Researcher: The target is an Hpt domain-containing protein from a Lachnospiraceae bacterium: MSDRLFRESDGIDEDTCLSMYDNSYDFYKLVLESFMNDMEKAVNGMKEHFAAEDAENYRIFVHGLKGVGGSAGATHLVEMATQSNALIKEGKWEEAAKFHEPIINELERLREIIPERIRSHTGQ

The starting nanobody, numbered sequentially along its chain, is: DVQLVESGGGLVQPGGSLRLSCAASESDSLFGWSAWYRQGPGEQRELVAVILSEGRRKYADSVKGRFTISRDNAKNMVYLLMSNLRPEDTAVYYCNRNGGEPWGQGTQVTVSS

Modeller: All structures and binding outcomes here are computed predictions, and none is measured.

Researcher: With the starting design as the template, what do E26V and N98H do? Binder Glu26 in CDR1 grazes target His63, and Asn98 in CDR3 rests against target Gly67.

Modeller: Predicted affinity falls sharply. Val26 has no stable contact, while His98 reaches target Gly67 and Val68. The binder's framework loses hydrogen bonds to target Met20 and Asp22, so the larger ring may shift its seating, though either mutation could be responsible.

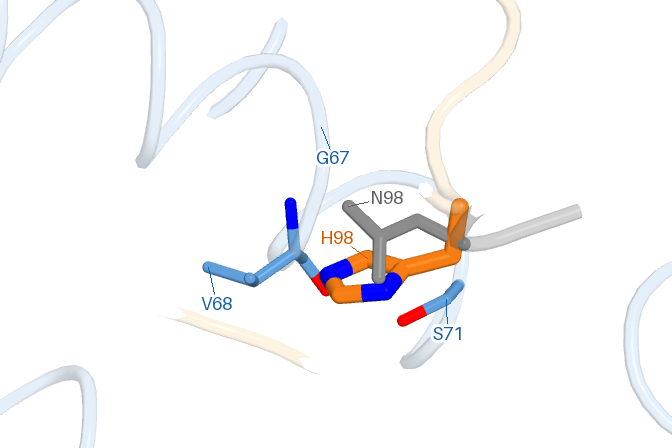
N98H beside target Gly67, Val68 and Ser71, with the old side chain gray, the new one orange and target residues blue. Here and below, any dashes link polar atoms that lie close in one sampled model; the text follows the consensus of the predictions, so the two can differ.

Researcher: What about D28F, L30P and G32S in CDR1? Binder Asp28 brushes target His63, Leu30 leans on target Phe61, and the Gly32 backbone hydrogen-bonds to target Asp38.

Modeller: Predicted binding is reduced. Pro30 keeps the Phe61 contact, but Phe28 and Ser32 find no lasting partner, and binder Trp33 loses target Val31. Adding proline and removing glycine may distort the loop.

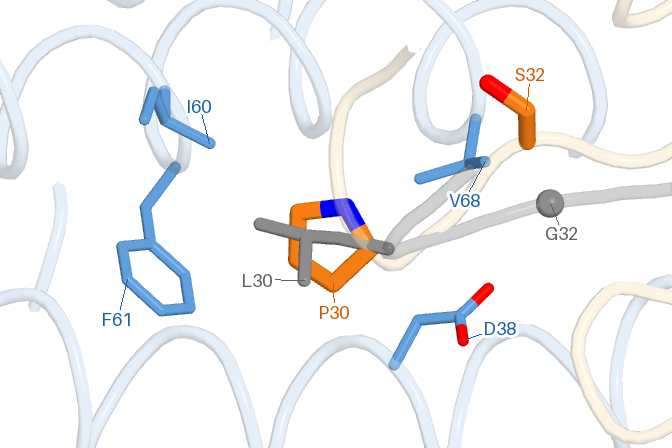
L30P and G32S with target Asp38, Ile60, Phe61 and Val68.

Researcher: Binder Ser53 in CDR2 hydrogen-bonds to target Ser34. How does S53M fare?

Modeller: Predicted binding is essentially unchanged, so the template stays. Met53 only skims target Lys41, and binder Lys58 gains contact with target Asp26. The serine's hydrogen bond seems dispensable.

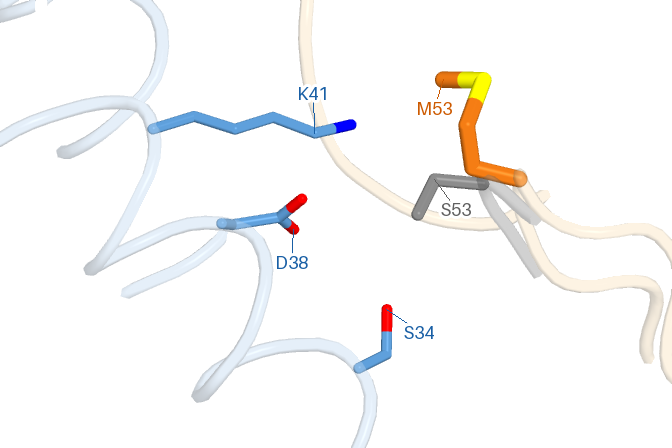
S53M with target Ser34, Asp38 and Lys41.

Researcher: And G32S with E54D? Binder Gly32 has its backbone bond to target Asp38, and Glu54 in CDR2 lightly touches target Ser34.

Modeller: Predicted affinity decreases. Ser32 loses that bond and just brushes target Val68, while Asp54 grazes target Ser34 and Asn37. Since the acidic swap is conservative, glycine is the likelier loss, perhaps because it permits a backbone shape that serine resists.

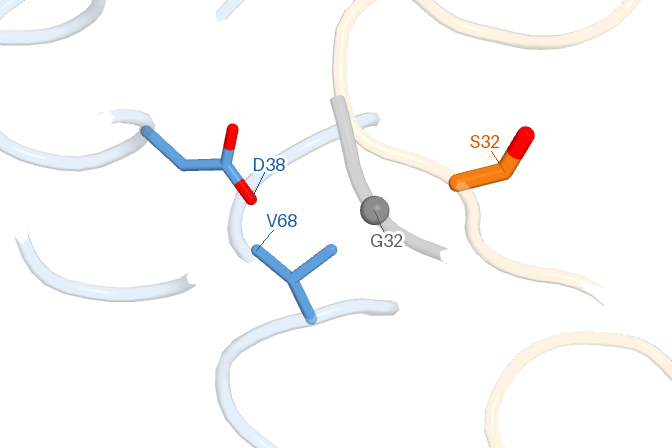
G32S with target Asp38 and Val68.

Researcher: The next step combines E26K, L52F and S53H. Binder Glu26 skims target His63, Leu52 lies against target Leu30 and Ser34, and Ser53 bonds to that same serine.

Modeller: Predicted affinity holds about level, and the template stays. Phe52 adds target Val31, His53 grazes target Lys41, and Lys26 has no regular partner. Binder Leu47 loses its backbone bond to target Asp22. The greasy patch appears to accept a ring at 52, though gains and losses may cancel.

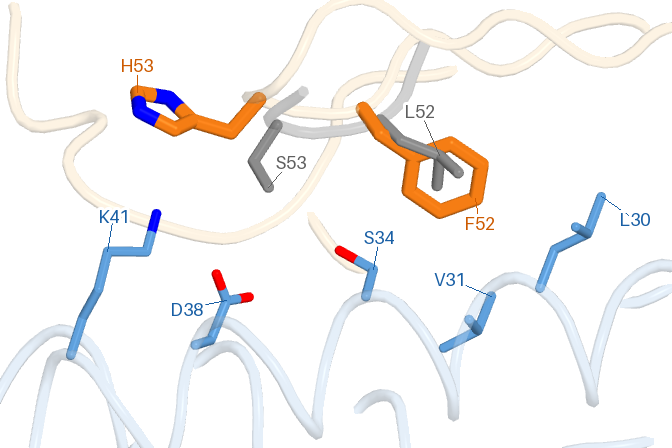
L52F and S53H with target Leu30, Val31, Ser34, Asp38 and Lys41.

Researcher: What of F31H, L52V and K58I? Binder Phe31 nestles among target Asp38, Lys41, Ala42, Phe61, Gly64 and Val68. Binder Leu52 meets target Leu30 and Ser34, and Lys58 in CDR2 meets target Phe27 and Leu30.

Modeller: The combination is predicted to diminish binding. Val52 and Ile58 keep those contacts, but His31 retains only a light touch on target Val68. The polar ring probably suits this largely hydrophobic pocket poorly. Binder Val50 also loses target Phe27, so the cost may be shared.

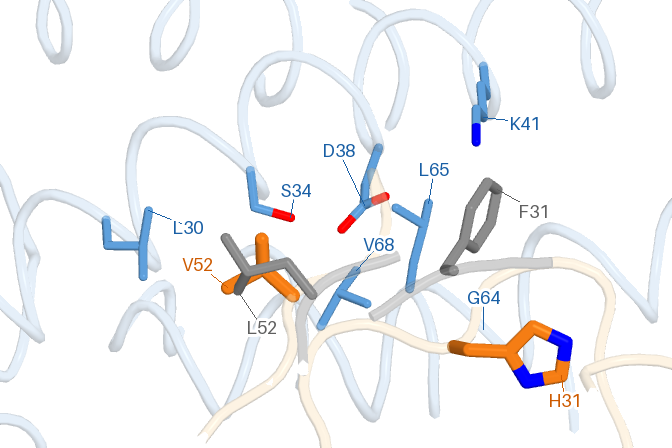
F31H and L52V with target Leu30, Ser34, Asp38, Lys41, Gly64, Leu65 and Val68.

Researcher: Binder Arg56 in CDR2 forms a salt bridge with target Glu33. What happens with R56T?

Modeller: Predicted affinity falls. Thr56 makes no persistent contact. Being short and neutral, it cannot replace the charge pair, which may matter in this template, although its branched shape could also be unwelcome.

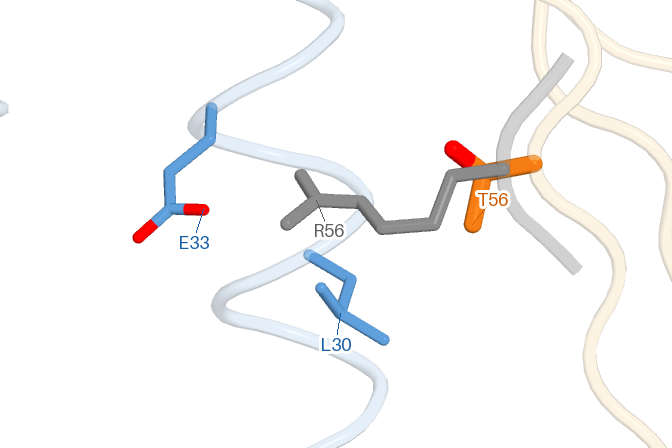
R56T with target Leu30 and Glu33.

Researcher: How about K58G with G100E? Binder Lys58 lies across target Phe27 and Leu30, while Gly100 in CDR3 has no consistent contact.

Modeller: Predicted affinity rises, and this becomes the template. Gly58 only brushes those residues, Glu100 settles against target Gly67, and binder Leu52 gains target Val31. Removing the lysine may let CDR2 sit more snugly, or the added CDR3 contact may help; this step cannot separate them.

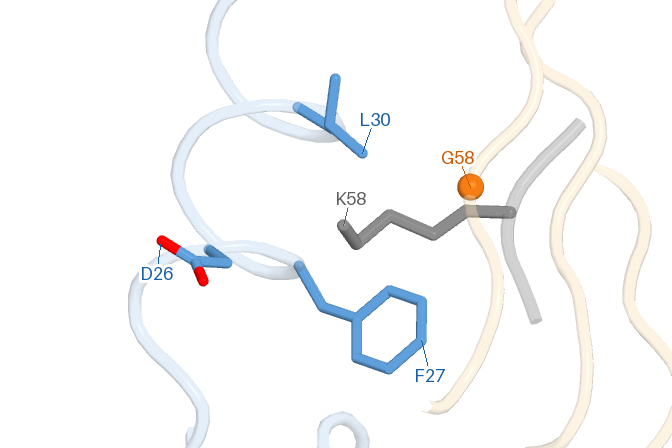
K58G with target Asp26, Phe27 and Leu30.

Researcher: Then come G58V, Y59E and N98D. Binder Gly58 grazes target Phe27 and Leu30, Tyr59 grazes Phe27 too, and Asn98 sits against target Gly67.

Modeller: Predicted binding is reduced. Val58 skims only target Leu30, Glu59 loses contact, and Asp98 meets target Gly67 and Val68. Binder Asp1 gains a salt bridge to target Lys66, but Trp33 and Leu47 lose target Val31 and Tyr21, respectively. New charges beside nonpolar surfaces may be costly.

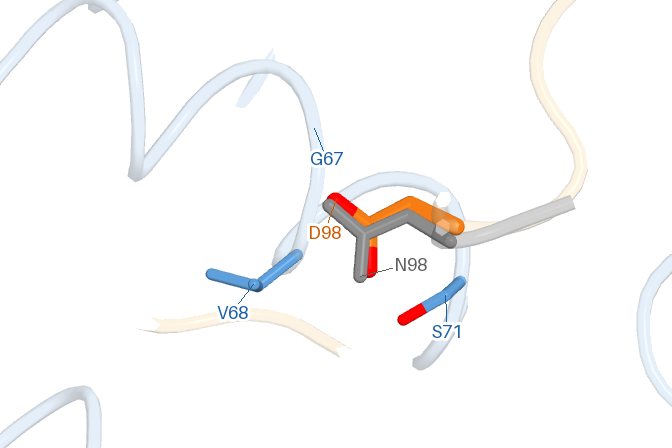
N98D with target Gly67, Val68 and Ser71.

Researcher: What follows from F31L, G32S and E54K? Binder Phe31 fills the pocket by target Phe61, Gly32 bonds to target Asp38, and Glu54 now hydrogen-bonds to target Ser34.

Modeller: Predicted affinity decreases steeply. Leu31 keeps only target Gly64, Ser32 merely brushes Asp38, and Lys54 grazes target Asn37, with both hydrogen bonds gone. Leucine may be too small for the pocket, but the neighbouring losses could matter as much.

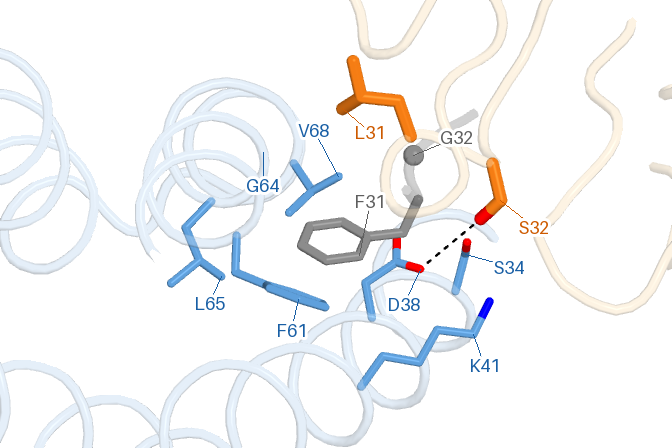
F31L and G32S with target Ser34, Asp38, Lys41, Phe61, Gly64, Leu65 and Val68.

Researcher: And Y59E alone? Binder Tyr59, at the end of CDR2, makes only glancing contact with target Phe27.

Modeller: It is predicted to diminish binding. Glu59 makes the same faint contact, so the contacts don't explain the loss. The tyrosine may support the nanobody's own structure.

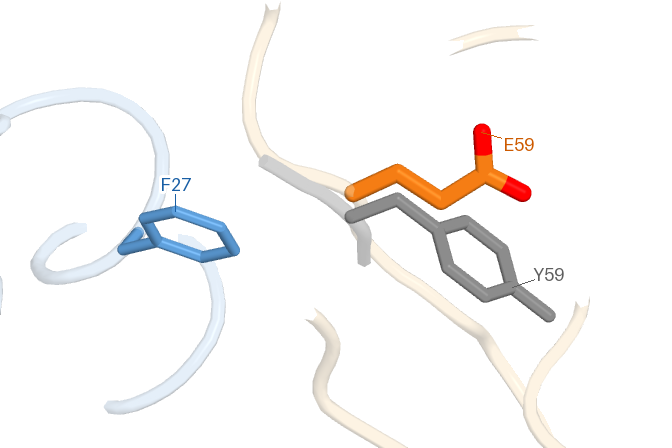
Y59E with target Phe27.

Researcher: Binder Leu52 now covers target Leu30, Val31 and Ser34. What does L52E do?

Modeller: Predicted affinity falls. Glu52 stays against target Leu30 and Ser34 but loses Val31, and binder Glu54 loses its hydrogen bond to Ser34. Burying a carboxylate against hydrophobic side chains probably outweighs the contacts that neighbouring residues gain.

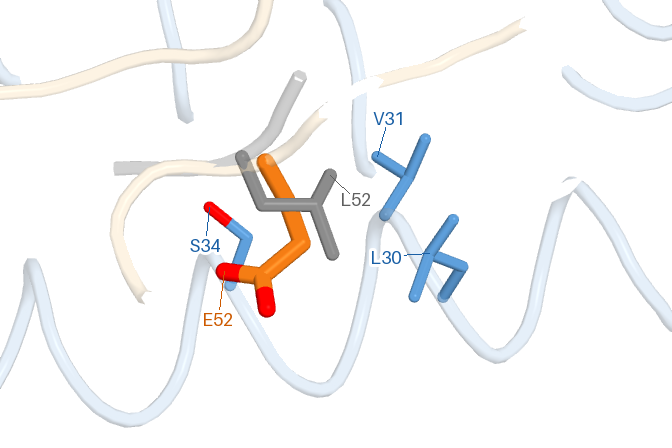
L52E with target Leu30, Val31 and Ser34.

Researcher: Binder Arg57 in CDR2 has no lasting contact with the target. What about R57I?

Modeller: Predicted binding is improved, making this the template. Ile57 only grazes target Leu30, but binder Trp33 gains a hydrogen bond to target Tyr21, and Arg56 now leans on target Leu30. The benefit looks indirect, perhaps because isoleucine favors an extended backbone and steadies CDR2.

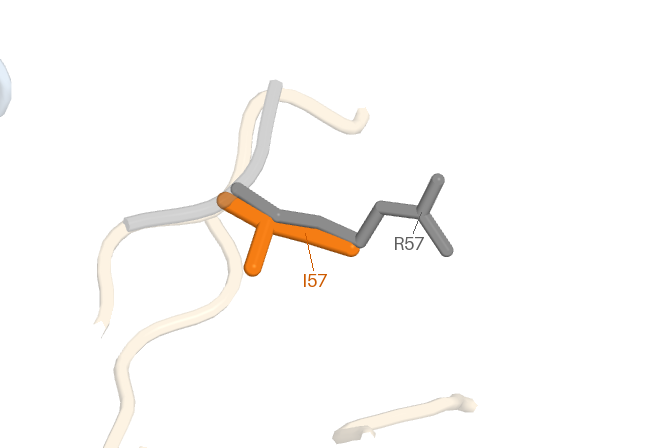
R57I, with no target residue near enough to be drawn.

Researcher: How do Y59K, N98S and G99R fare? Binder Tyr59 brushes target Phe27, Asn98 rests against target Gly67, and Gly99 in CDR3 skims target Met20.

Modeller: Predicted affinity decreases greatly. Arg99 hydrogen-bonds to target His63 and Lys59 still brushes Phe27, but Ser98 only grazes target Gly67, Val68 and Ser71. The contacts just gained by binder Trp33 and Arg56 disappear. A reshaped CDR3 may unsettle the interface, and losing Tyr59 may contribute.

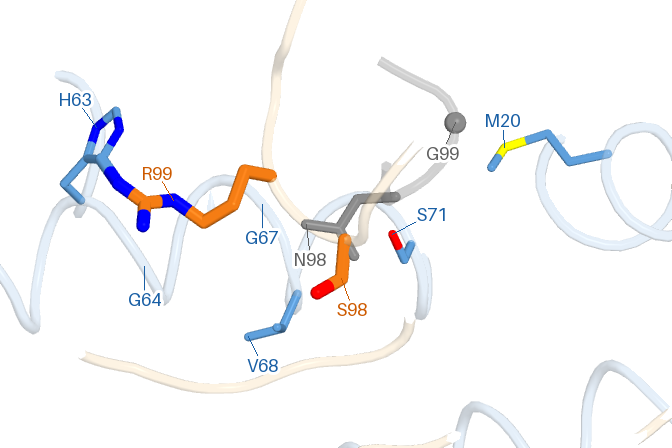
N98S and G99R with target Met20, His63, Gly64, Gly67, Val68 and Ser71.

Researcher: What about R56S? Binder Arg56 lies against target Leu30 and pairs with target Glu33.

Modeller: Predicted binding is about unchanged, and the template stays. Ser56 just touches target Leu30, and the salt bridge is gone. That bridge is therefore not always needed. The contrast with R56T could reflect the altered CDR2 or serine's unbranched side chain.

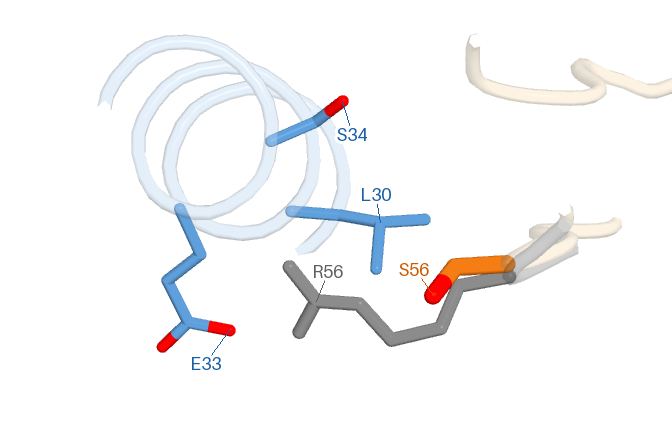
R56S with target Leu30, Glu33 and Ser34.

Researcher: And R56S together with L30A and V50I? Binder Arg56 has those same partners, binder Leu30 contacts target Ile60 and Phe61, and Val50 in CDR2 meets target Phe27.

Modeller: Predicted affinity increases, and this is the new template. Ala30 lightly touches target Asp38, Ile50 keeps target Phe27, and Ser56 grazes target Leu30. Since R56S alone is neutral, the gain probably involves the other mutations. Isoleucine may fit the aromatic ring more fully, or alanine may ease crowding in CDR1.

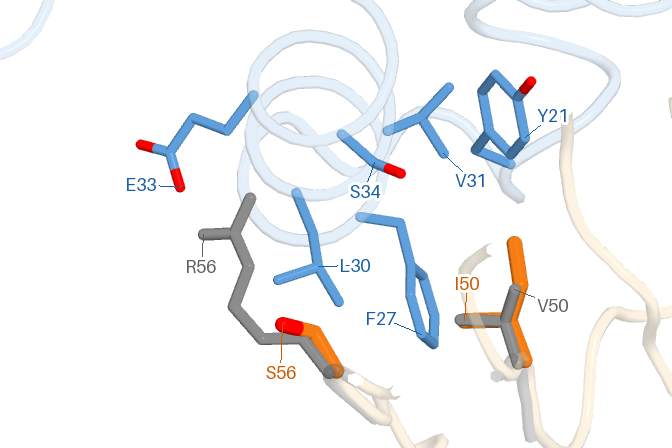
V50I and R56S with target Tyr21, Phe27, Leu30, Val31, Glu33 and Ser34.

Researcher: Binder Gly55 in CDR2 makes no regular target contact. What does G55F do?

Modeller: Predicted binding is reduced. Phe55 finds no partner either, while binder Gly32 loses its bond to target Asp38 and Trp33 loses target Met20 and its bond to target Tyr21. Glycine probably allows a turn whose disruption spreads to CDR1.

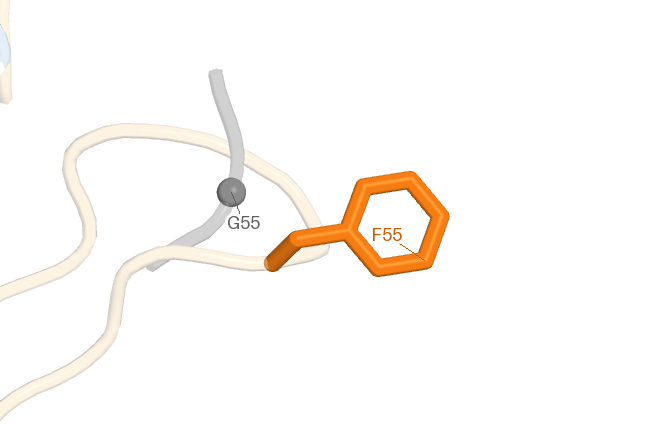
G55F, with no target residue near enough to be drawn.

Researcher: Which design is best overall?

Modeller: The one carrying L30A, V50I, R56S, R57I, K58G and G100E. Its predicted binding is greatly improved over the start, and its interface is modelled with confidence. Its sequence is: DVQLVESGGGLVQPGGSLRLSCAASESDSAFGWSAWYRQGPGEQRELVAIILSEGSIGYADSVKGRFTISRDNAKNMVYLLMSNLRPEDTAVYYCNRNGEEPWGQGTQVTVSS

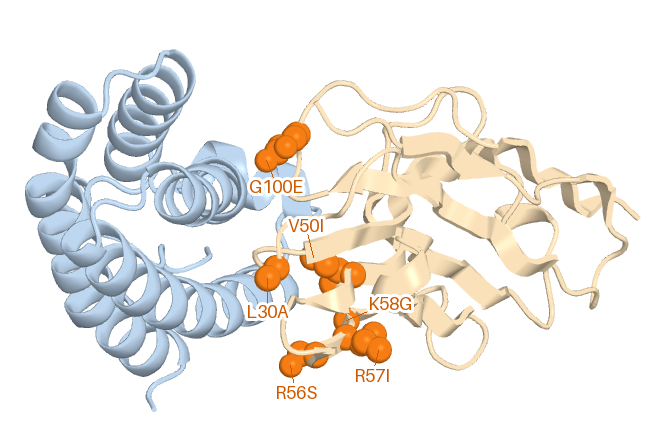
The final complex, with the target pale blue, the binder pale orange and side chains that differ from the start as orange spheres.

Researcher: What does this target want from a binder?

Modeller: The predictions favor an aromatic core in CDR1. Binder Phe31 fills the pocket by target Phe61, Gly64 and Val68, and Gly32 bonds to target Asp38. Binder Trp33, never mutated here, meets target Met20, Tyr21, Val31 and Ser71. Framework Tyr37 and Leu47 add hydrogen bonds to target Met20 and Asp22.

Over target Phe27, Leu30 and Val31, they favor hydrophobic side chains at binder positions 50 and 52, with isoleucine at 57 and glycine at 58 nearby. Binder Ser53 and Glu54 bond to target Ser34, though position 53 tolerates change, and 56 can be serine in the later template.

They disfavor an acid at binder position 52 or 59 and a bulky ring in place of Gly55. Replacing binder Phe31, Gly32 or Asn98 also looks risky: predicted affinity falls whenever they change, although always alongside other mutations.